Q: What is the starting design, and how does it sit on its target?

The target, a ferrous iron transporter FeoA-like domain-containing protein from Chloroflexota: MTLLNAPQDTWLKVIALEGGRNLRARLTQYGLFEGDSVRVVRAAPLRGPLIIEVNGREIALGRRVADKIVVEAKDATGADRPTQ

The starting 93-residue minibinder: SIIEKYYKKLSPEKKKVYDKLSKKFSSILKDFDGLPEEANEALAIAFANKELKKDLKEYLKFVRKAIKKFFSKKNLKKYDETKKEVLDYLKNN

Structure prediction before any mutation:
Amino acid sequence: MTLLNAPQDTWLKVIALEGGRNLRARLTQYGLFEGDSVRVVRAAPLRGPLIIEVNGREIALGRRVADKIVVEAKDATGADRPTQ
Amino acid sequence: SIIEKYYKKLSPEKKKVYDKLSKKFSSILKDFDGLPEEANEALAIAFANKELKKDLKEYLKFVRKAIKKFFSKKNLKKYDETKKEVLDYLKNN
């Protein structure tokens, strides 16, 4: 799944940054790397950017950028969907 | 498209203002993948639904957070001025 389609308030692991070299460089300037733990705090209204927590700080990512960040749930132990 | 859906609901006067301001945002945000289209969608929604002015303000705040690390002070000032112009228009109309 991508960060755009991921559930909110769920800790996720970044497994790939899909996109060109320039997009990858921009994301690393935000301090977002493959292997990082990220959480979608909320989406801005009006189909706006996602607010992401990573490394103890919040950043904003546009929807098209978020759709290029491949993630997976960090807690997949025996559950199809972890309960809250 | 999202833009077409909401744009067609606008009065002729609002269409003229939307066209002006959407072009300004597209120019300011041109180097950010997808942001010109995303901003124009948000603008169209808010122009068609005046009650969403507060949501547009929050949207534009988050866009600013996304761009500020990459913008010069001059370009960020242009963004802030355009944001003010939009929100002032929607307050009065």

A: The model finds no reliable placement for this helical binder on the target. All structures and binding outcomes here come from computation, not measurement.

Q: What happens when the binder takes E38->R, E58->D and F70->V?

A: This variant is less likely to bind, by the model. Position 38 lies in helix 3 and the others in helix 4. Neither version docks convincingly, so no contacts explain the drop. The starting design remains the current lead.

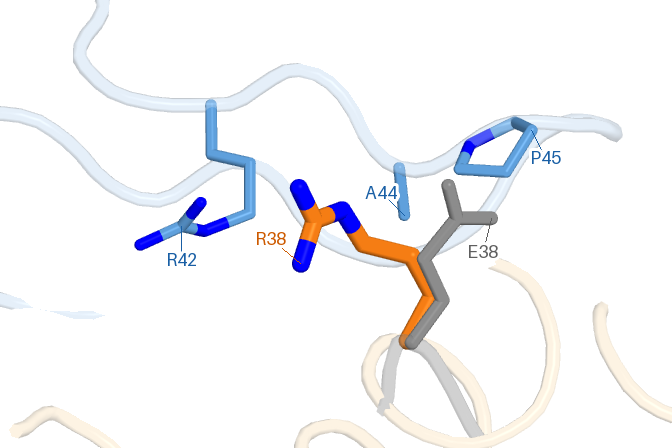
E38->R with target R42, A44 and P45; close-ups show old side chains in gray, new ones in orange and target residues in blue. The close-ups each come from a single predicted structure, whose polar contacts are dashed; some don't hold up in repeat predictions, and the text doesn't count them.

Q: What about L35->F, F62->E and A66->F?

A: The modelled interaction gets much stronger, and this becomes the current lead. A clear pose emerges. F35, in helix 3, rests against target P49, A60 and G62. In helix 4, E62 forms a salt bridge with target R42 and touches A44, while F66 covers target Y30, I59 and A60. Aromatic rings on a largely nonpolar surface and an acid beside arginine make chemical sense, though their separate contributions are unknown.

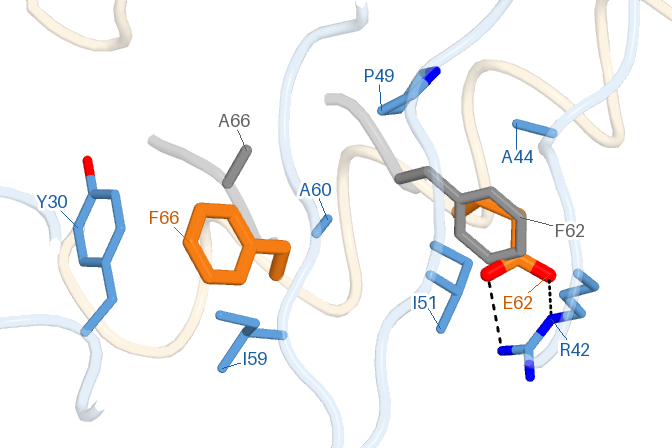
F62->E and A66->F with target Y30, R42, A44, I59 and A60.

Q: How does K69->F fare?

A: It is predicted to weaken binding sharply. K69, in helix 4, hydrogen-bonds to the backbone of target E58. A phenyl ring cannot donate that bond, which may be why the pose becomes uncertain.

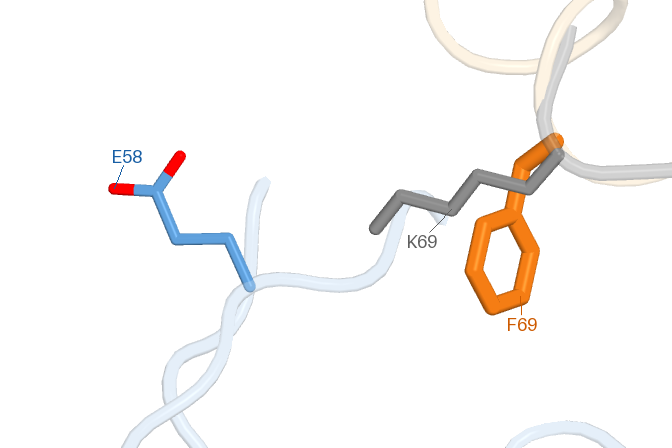
K69->F with target E58.

Q: And E37->K?

A: The variant is expected to be a far weaker binder, with no dependable pose. E37, in helix 3, only grazes target R64, but reversing its charge plausibly turns attraction into repulsion.

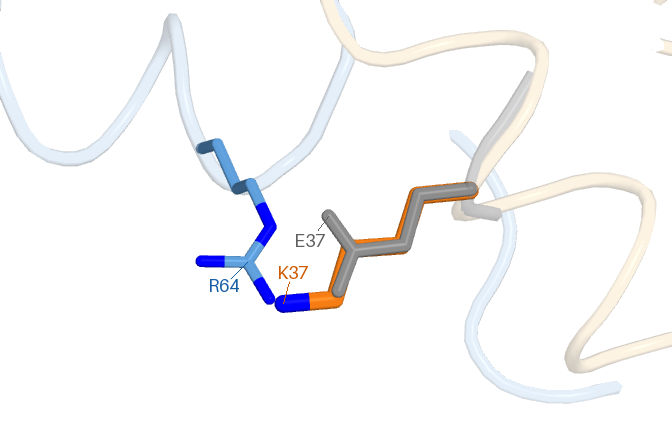
E37->K with target R64.

Q: What does Y59->W do?

A: Predicted binding is about unchanged, so the current lead keeps Y59. This helix 4 tyrosine lies across target P45, G48 and P49, whereas tryptophan keeps only P49. Elsewhere, binder F35 gains target L61 and binder E38 loses its hydrogen bond to the backbone of target R64. The larger ring seems tolerated, without benefit.

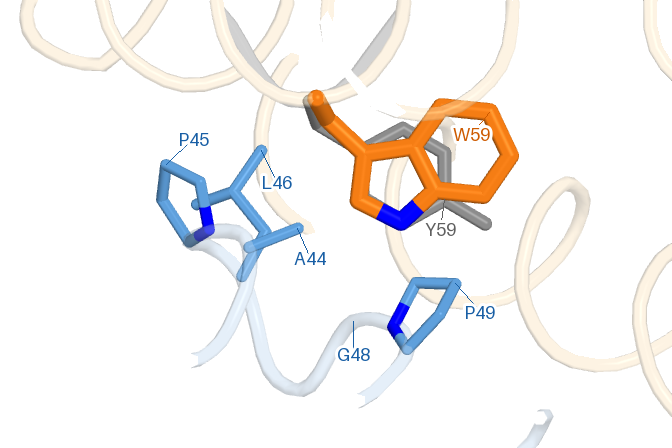
Y59->W with target P45, G48 and P49.

Q: What comes of D55->Q?

A: The mutation is computed to be unfavorable. Both side chains sit against target P45 and L46 from helix 4. Binder F32 gains contact with target Y30, and F35 trades target P49 for L61. These shifts give no clear explanation, though losing negative charge near an arginine-rich surface may matter.

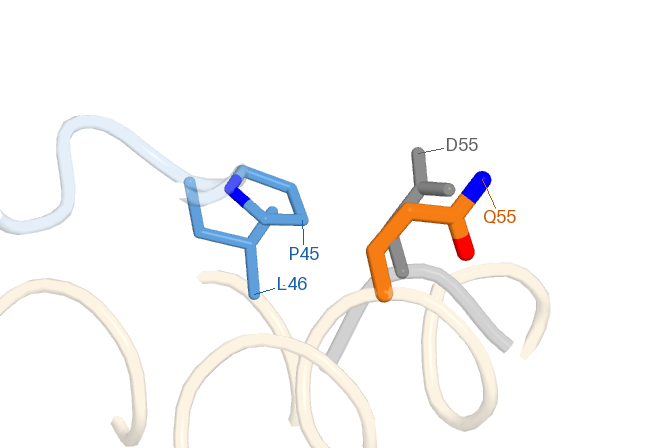
D55->Q with target P45 and L46.

Q: How about F32->L, D33->E and Y59->F together?

A: The modelled interaction gets much weaker, and the placement is no longer reliable. In the current lead's loop before helix 3, F32 brushes target Y30 and D33 forms a salt bridge with target R26, while Y59 covers the target's P45, G48 and P49. A longer acid might fit R26 poorly, but no mutation is isolated here.

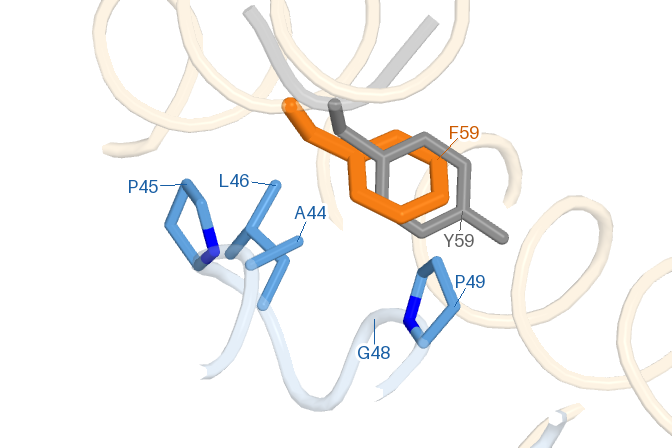
Y59->F with target P45, G48 and P49.

Q: What if F35->L is paired with E38->Q?

A: By the model, the variant is far less likely to bind, and it has no settled pose. It gives up the ring against target P49, A60 and G62. It also neutralizes E38, which lies against target G62 and R63 and hydrogen-bonds to the backbone of R63 and R64. Either change could be responsible.

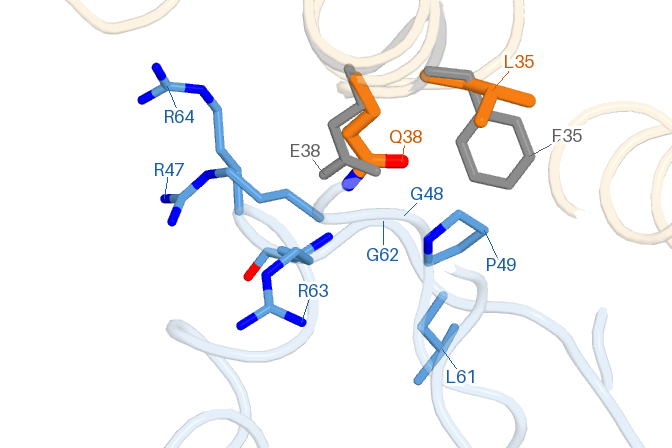
F35->L and E38->Q with target P49, G62, R63 and R64.

Q: And E38->Q alone?

A: This is predicted to weaken binding greatly. Glutamine touches target P49 and G62 and keeps the backbone bond to R63, but loses the one to R64. A new salt bridge between binder E41 and target R47 does not compensate. Backbone NH groups at the start of a helix attract carboxylates, so the charge probably matters here. This mutation could also account for the drop seen alongside F35->L.

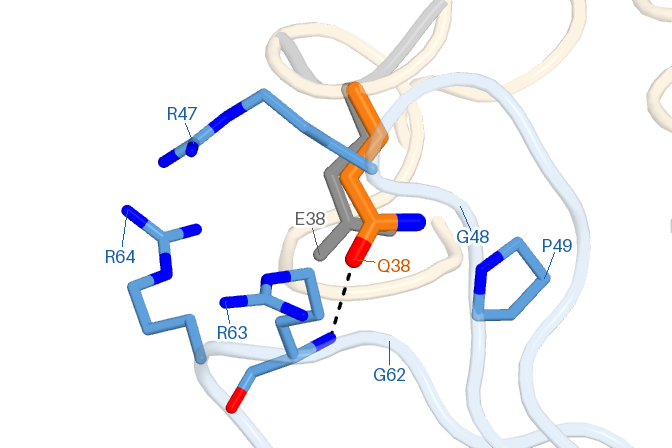
E38->Q with target P49, G62, R63 and R64.

Q: What do L52->M and K65->F bring?

A: The pair is computed to be highly unfavorable, and the docking becomes doubtful. L52, in the loop before helix 4, makes a nonpolar contact with target L46. K65, in helix 4, sits near the like charge of target R42. Any relief of that repulsion is apparently outweighed, perhaps by poorer fit at either position.

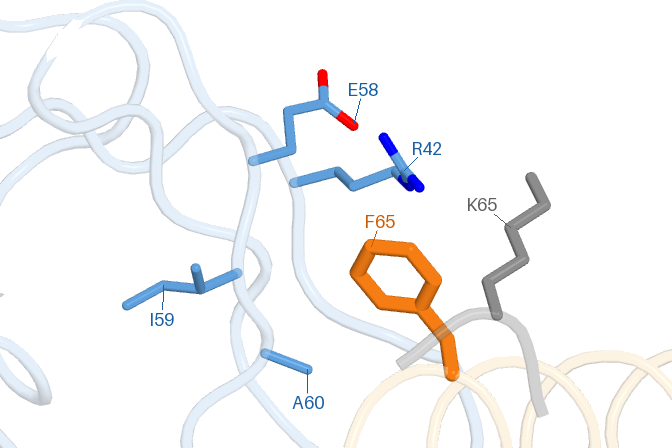
K65->F with target R42, E58, I59 and A60.

Q: What about E37->K, A42->G and F66->R?

A: A much weaker binder is expected, with no trustworthy placement. Glycine removes the helix 3 methyl group touching target L46, and arginine puts a charge where F66 meets target Y30, I59 and A60. Since E37->K alone already gives a large predicted loss, this says little about the other mutations.

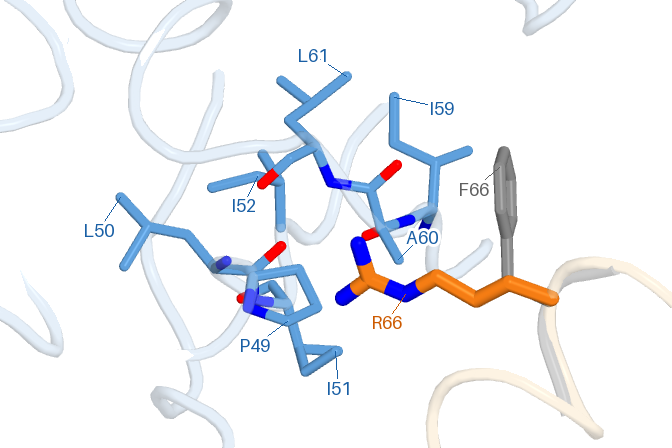
F66->R with target I59, A60 and L61.

Q: How does the binder respond to D33->S and E41->N?

A: Its modelled interaction gets far weaker, leaving its position uncertain. Serine cannot keep D33's salt bridge with target R26, while E41, in helix 3, only skims target R64. The lost bridge is the likelier cause, though the mutations come together.

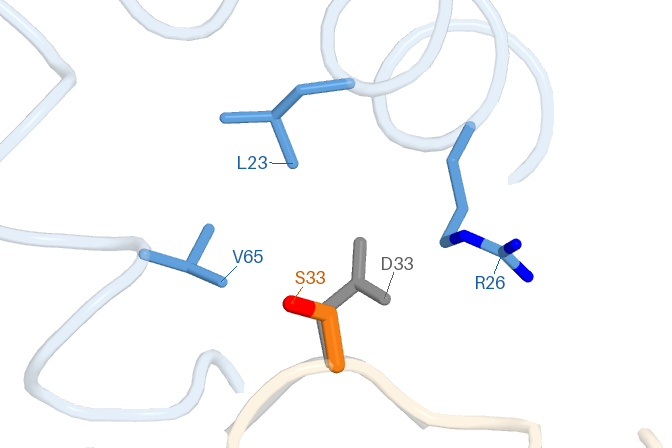
D33->S with target L23, R26 and V65.

Q: What follows from E38->D with Y59->F?

A: They are predicted to strengthen binding, and both enter the current lead. The shorter D38 keeps the charge, the contacts with target G62 and R63 and the backbone bond to R63; it adds P49 but loses the bond to R64. F59 covers target P45, G48 and P49 as tyrosine does, so the hydroxyl seems dispensable. Binder F35 also gains target L61, and binder E41 pairs with target R47. Glutamine at 38 makes similar contacts, which points to charge as the difference, but neither mutation can take sole credit.

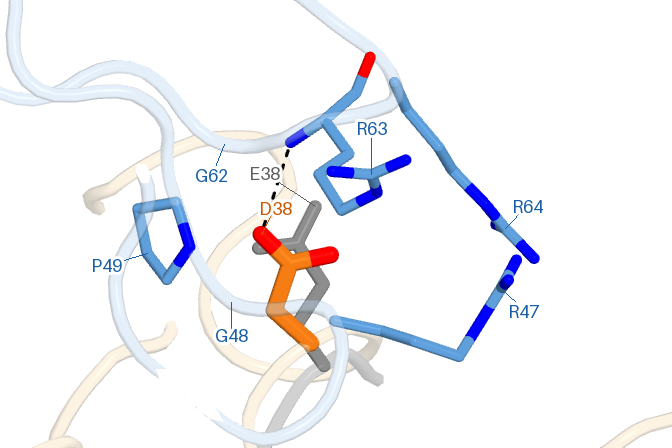
E38->D with target P49, G62, R63 and R64.

Q: What about F35->Y, E58->I and E62->Y?

A: The variant is much less likely to bind, by the model. Y35 hydrogen-bonds to the backbone of target G62 but leaves P49, A60 and L61. Y62 swaps the salt bridge to target R42 for a hydrogen bond, and target A44 for A60. Binder position 58 touches target P45 either way. Binder K69 gains target Y30, but D33 loses its bridge to R26, and D38 loses P49 and G62. The new hydrogen bonds seem poor replacements for nonpolar burial and paired charges.

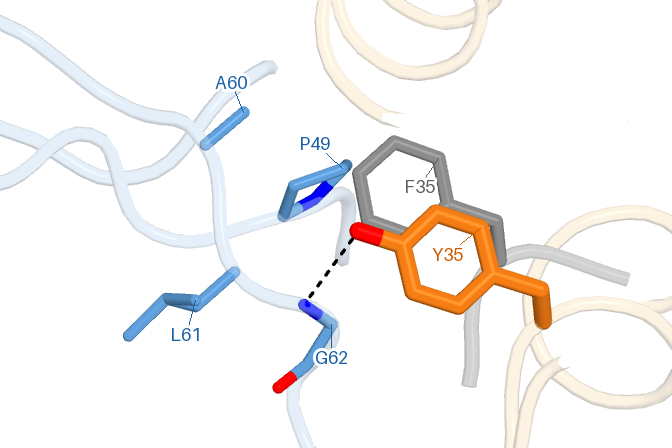
F35->Y with target P49, A60, L61 and G62.

Q: And F66->A with F71->L?

A: These are computed to be strongly unfavorable. Alanine reaches only target A60, giving up Y30 and I59. Binder K69 also loses its bond to the backbone of target E58, and binder D38 leaves target G62. Loop position 71 has no consistent target contact in either form, so the missing ring at 66 is the likelier cause, although F71 might support the binder's fold.

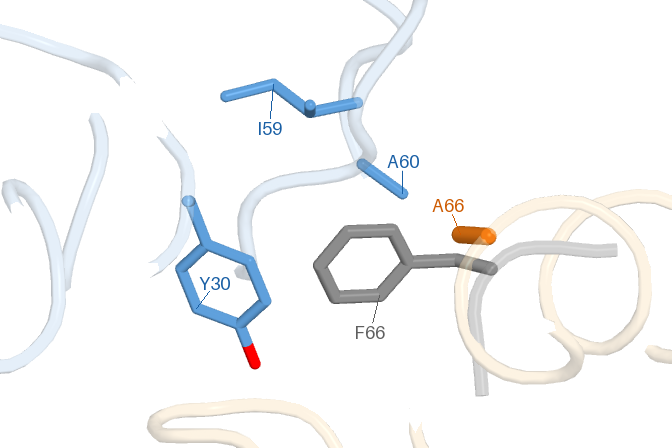
F66->A with target Y30, I59 and A60.

Q: What is the effect of F35->V and L56->V?

A: The modelled interaction gets much weaker, and no clear pose survives. F35 spans target P49, A60, L61 and G62, and L56, in helix 4, meets target L46. Valine is shorter and less suited to helices, so it could compromise either site.

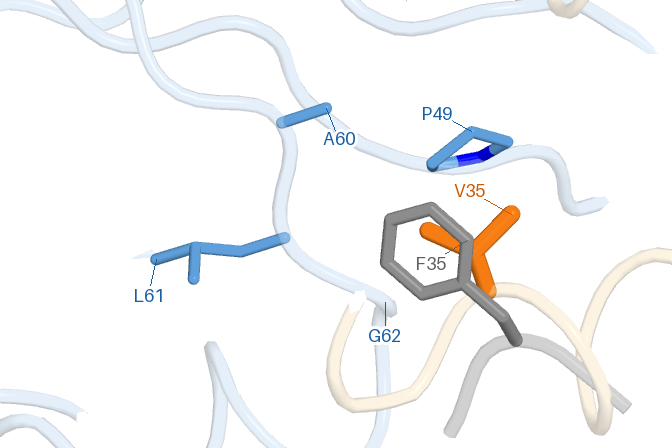
F35->V with target P49, A60, L61 and G62.

Q: What does E41->N do by itself?

A: This variant is expected to be a stronger binder and becomes the current lead. The contacts do not explain why: E41's salt bridge with target R47 disappears, N41 finds no lasting partner, and binder E37 loses its packing against target R64. The result does add suspicion that D33->S drives the loss when paired with this mutation, though the background differs.

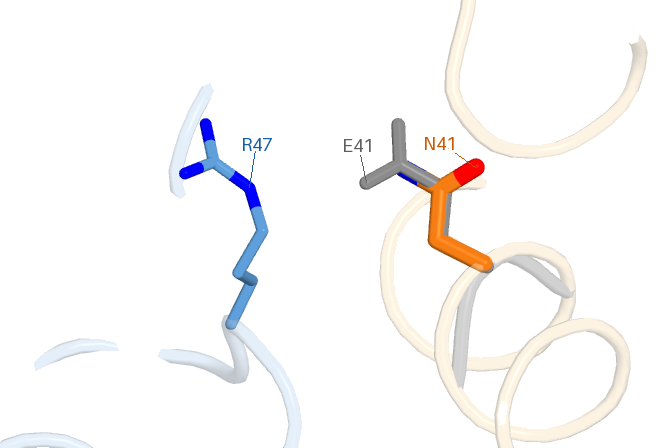
E41->N with target R47.

Q: How about G34->D and K65->Q?

A: They are predicted to weaken binding greatly, so neither is kept. G34, in the loop before helix 3, lightly touches target G62, R64 and V65. Aspartate sits against them and hydrogen-bonds to the backbone of R63, R64 and V65. Q65 removes the like charge near target R42 and has no steady partner. These apparent gains leave the outcome unexplained; the loop may need glycine's flexibility, or the lysine may have an unseen role.

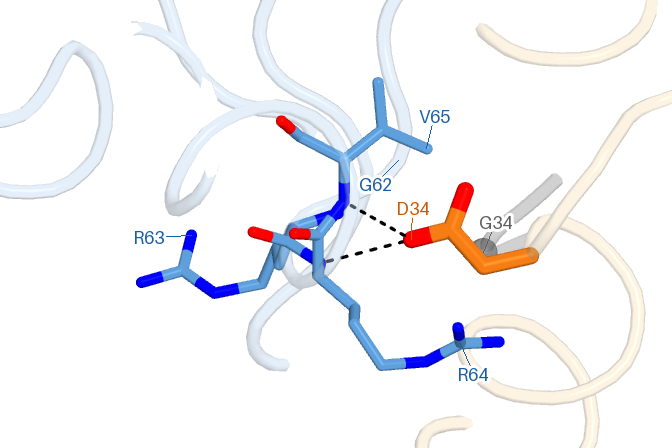
G34->D with target G62, R63, R64 and V65.

Q: Which design is best overall?

A: It carries L35->F, E38->D, E41->N, Y59->F, F62->E and A66->F. It has a confidently modelled interface and is expected to be a far stronger binder than the start.

Its sequence: SIIEKYYKKLSPEKKKVYDKLSKKFSSILKDFDGFPEDANNALAIAFANKELKKDLKEFLKEVRKFIKKFFSKKNLKKYDETKKEVLDYLKNN

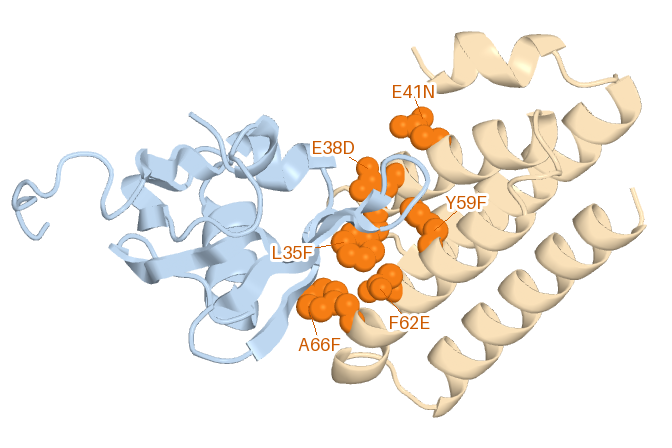
The final complex, with the target pale blue, the binder pale orange and side chains that differ from the start as orange spheres.

Q: What does this target want from a binder?

A: The predictions favor an aromatic core: binder F35 on target P49, A60, L61 and G62, binder F66 on target Y30, I59 and A60, and a ring at binder position 59 over the target's P45, G48 and P49. Binder A42, I45, L52 and L56 give target L46 nonpolar surroundings.

Around that core, they favor acids facing the target's arginines: binder D33 with R26, E37 with R64, E62 with R42, and D38 at the backbone of R63. Binder K69 supplies a donor for the backbone of target E58, aspartate is preferred to glutamine at binder position 55, and asparagine to glutamate at 41.

The clearest things to avoid are a positive charge at binder position 37, a neutral amide at 38 and a phenyl ring at 69. Shrinking F35 or F66, or changing D33, G34 or K65, also looks risky, although that evidence comes only from combined mutations. Extra hydrogen bonds or salt bridges do not by themselves guarantee stronger predicted binding.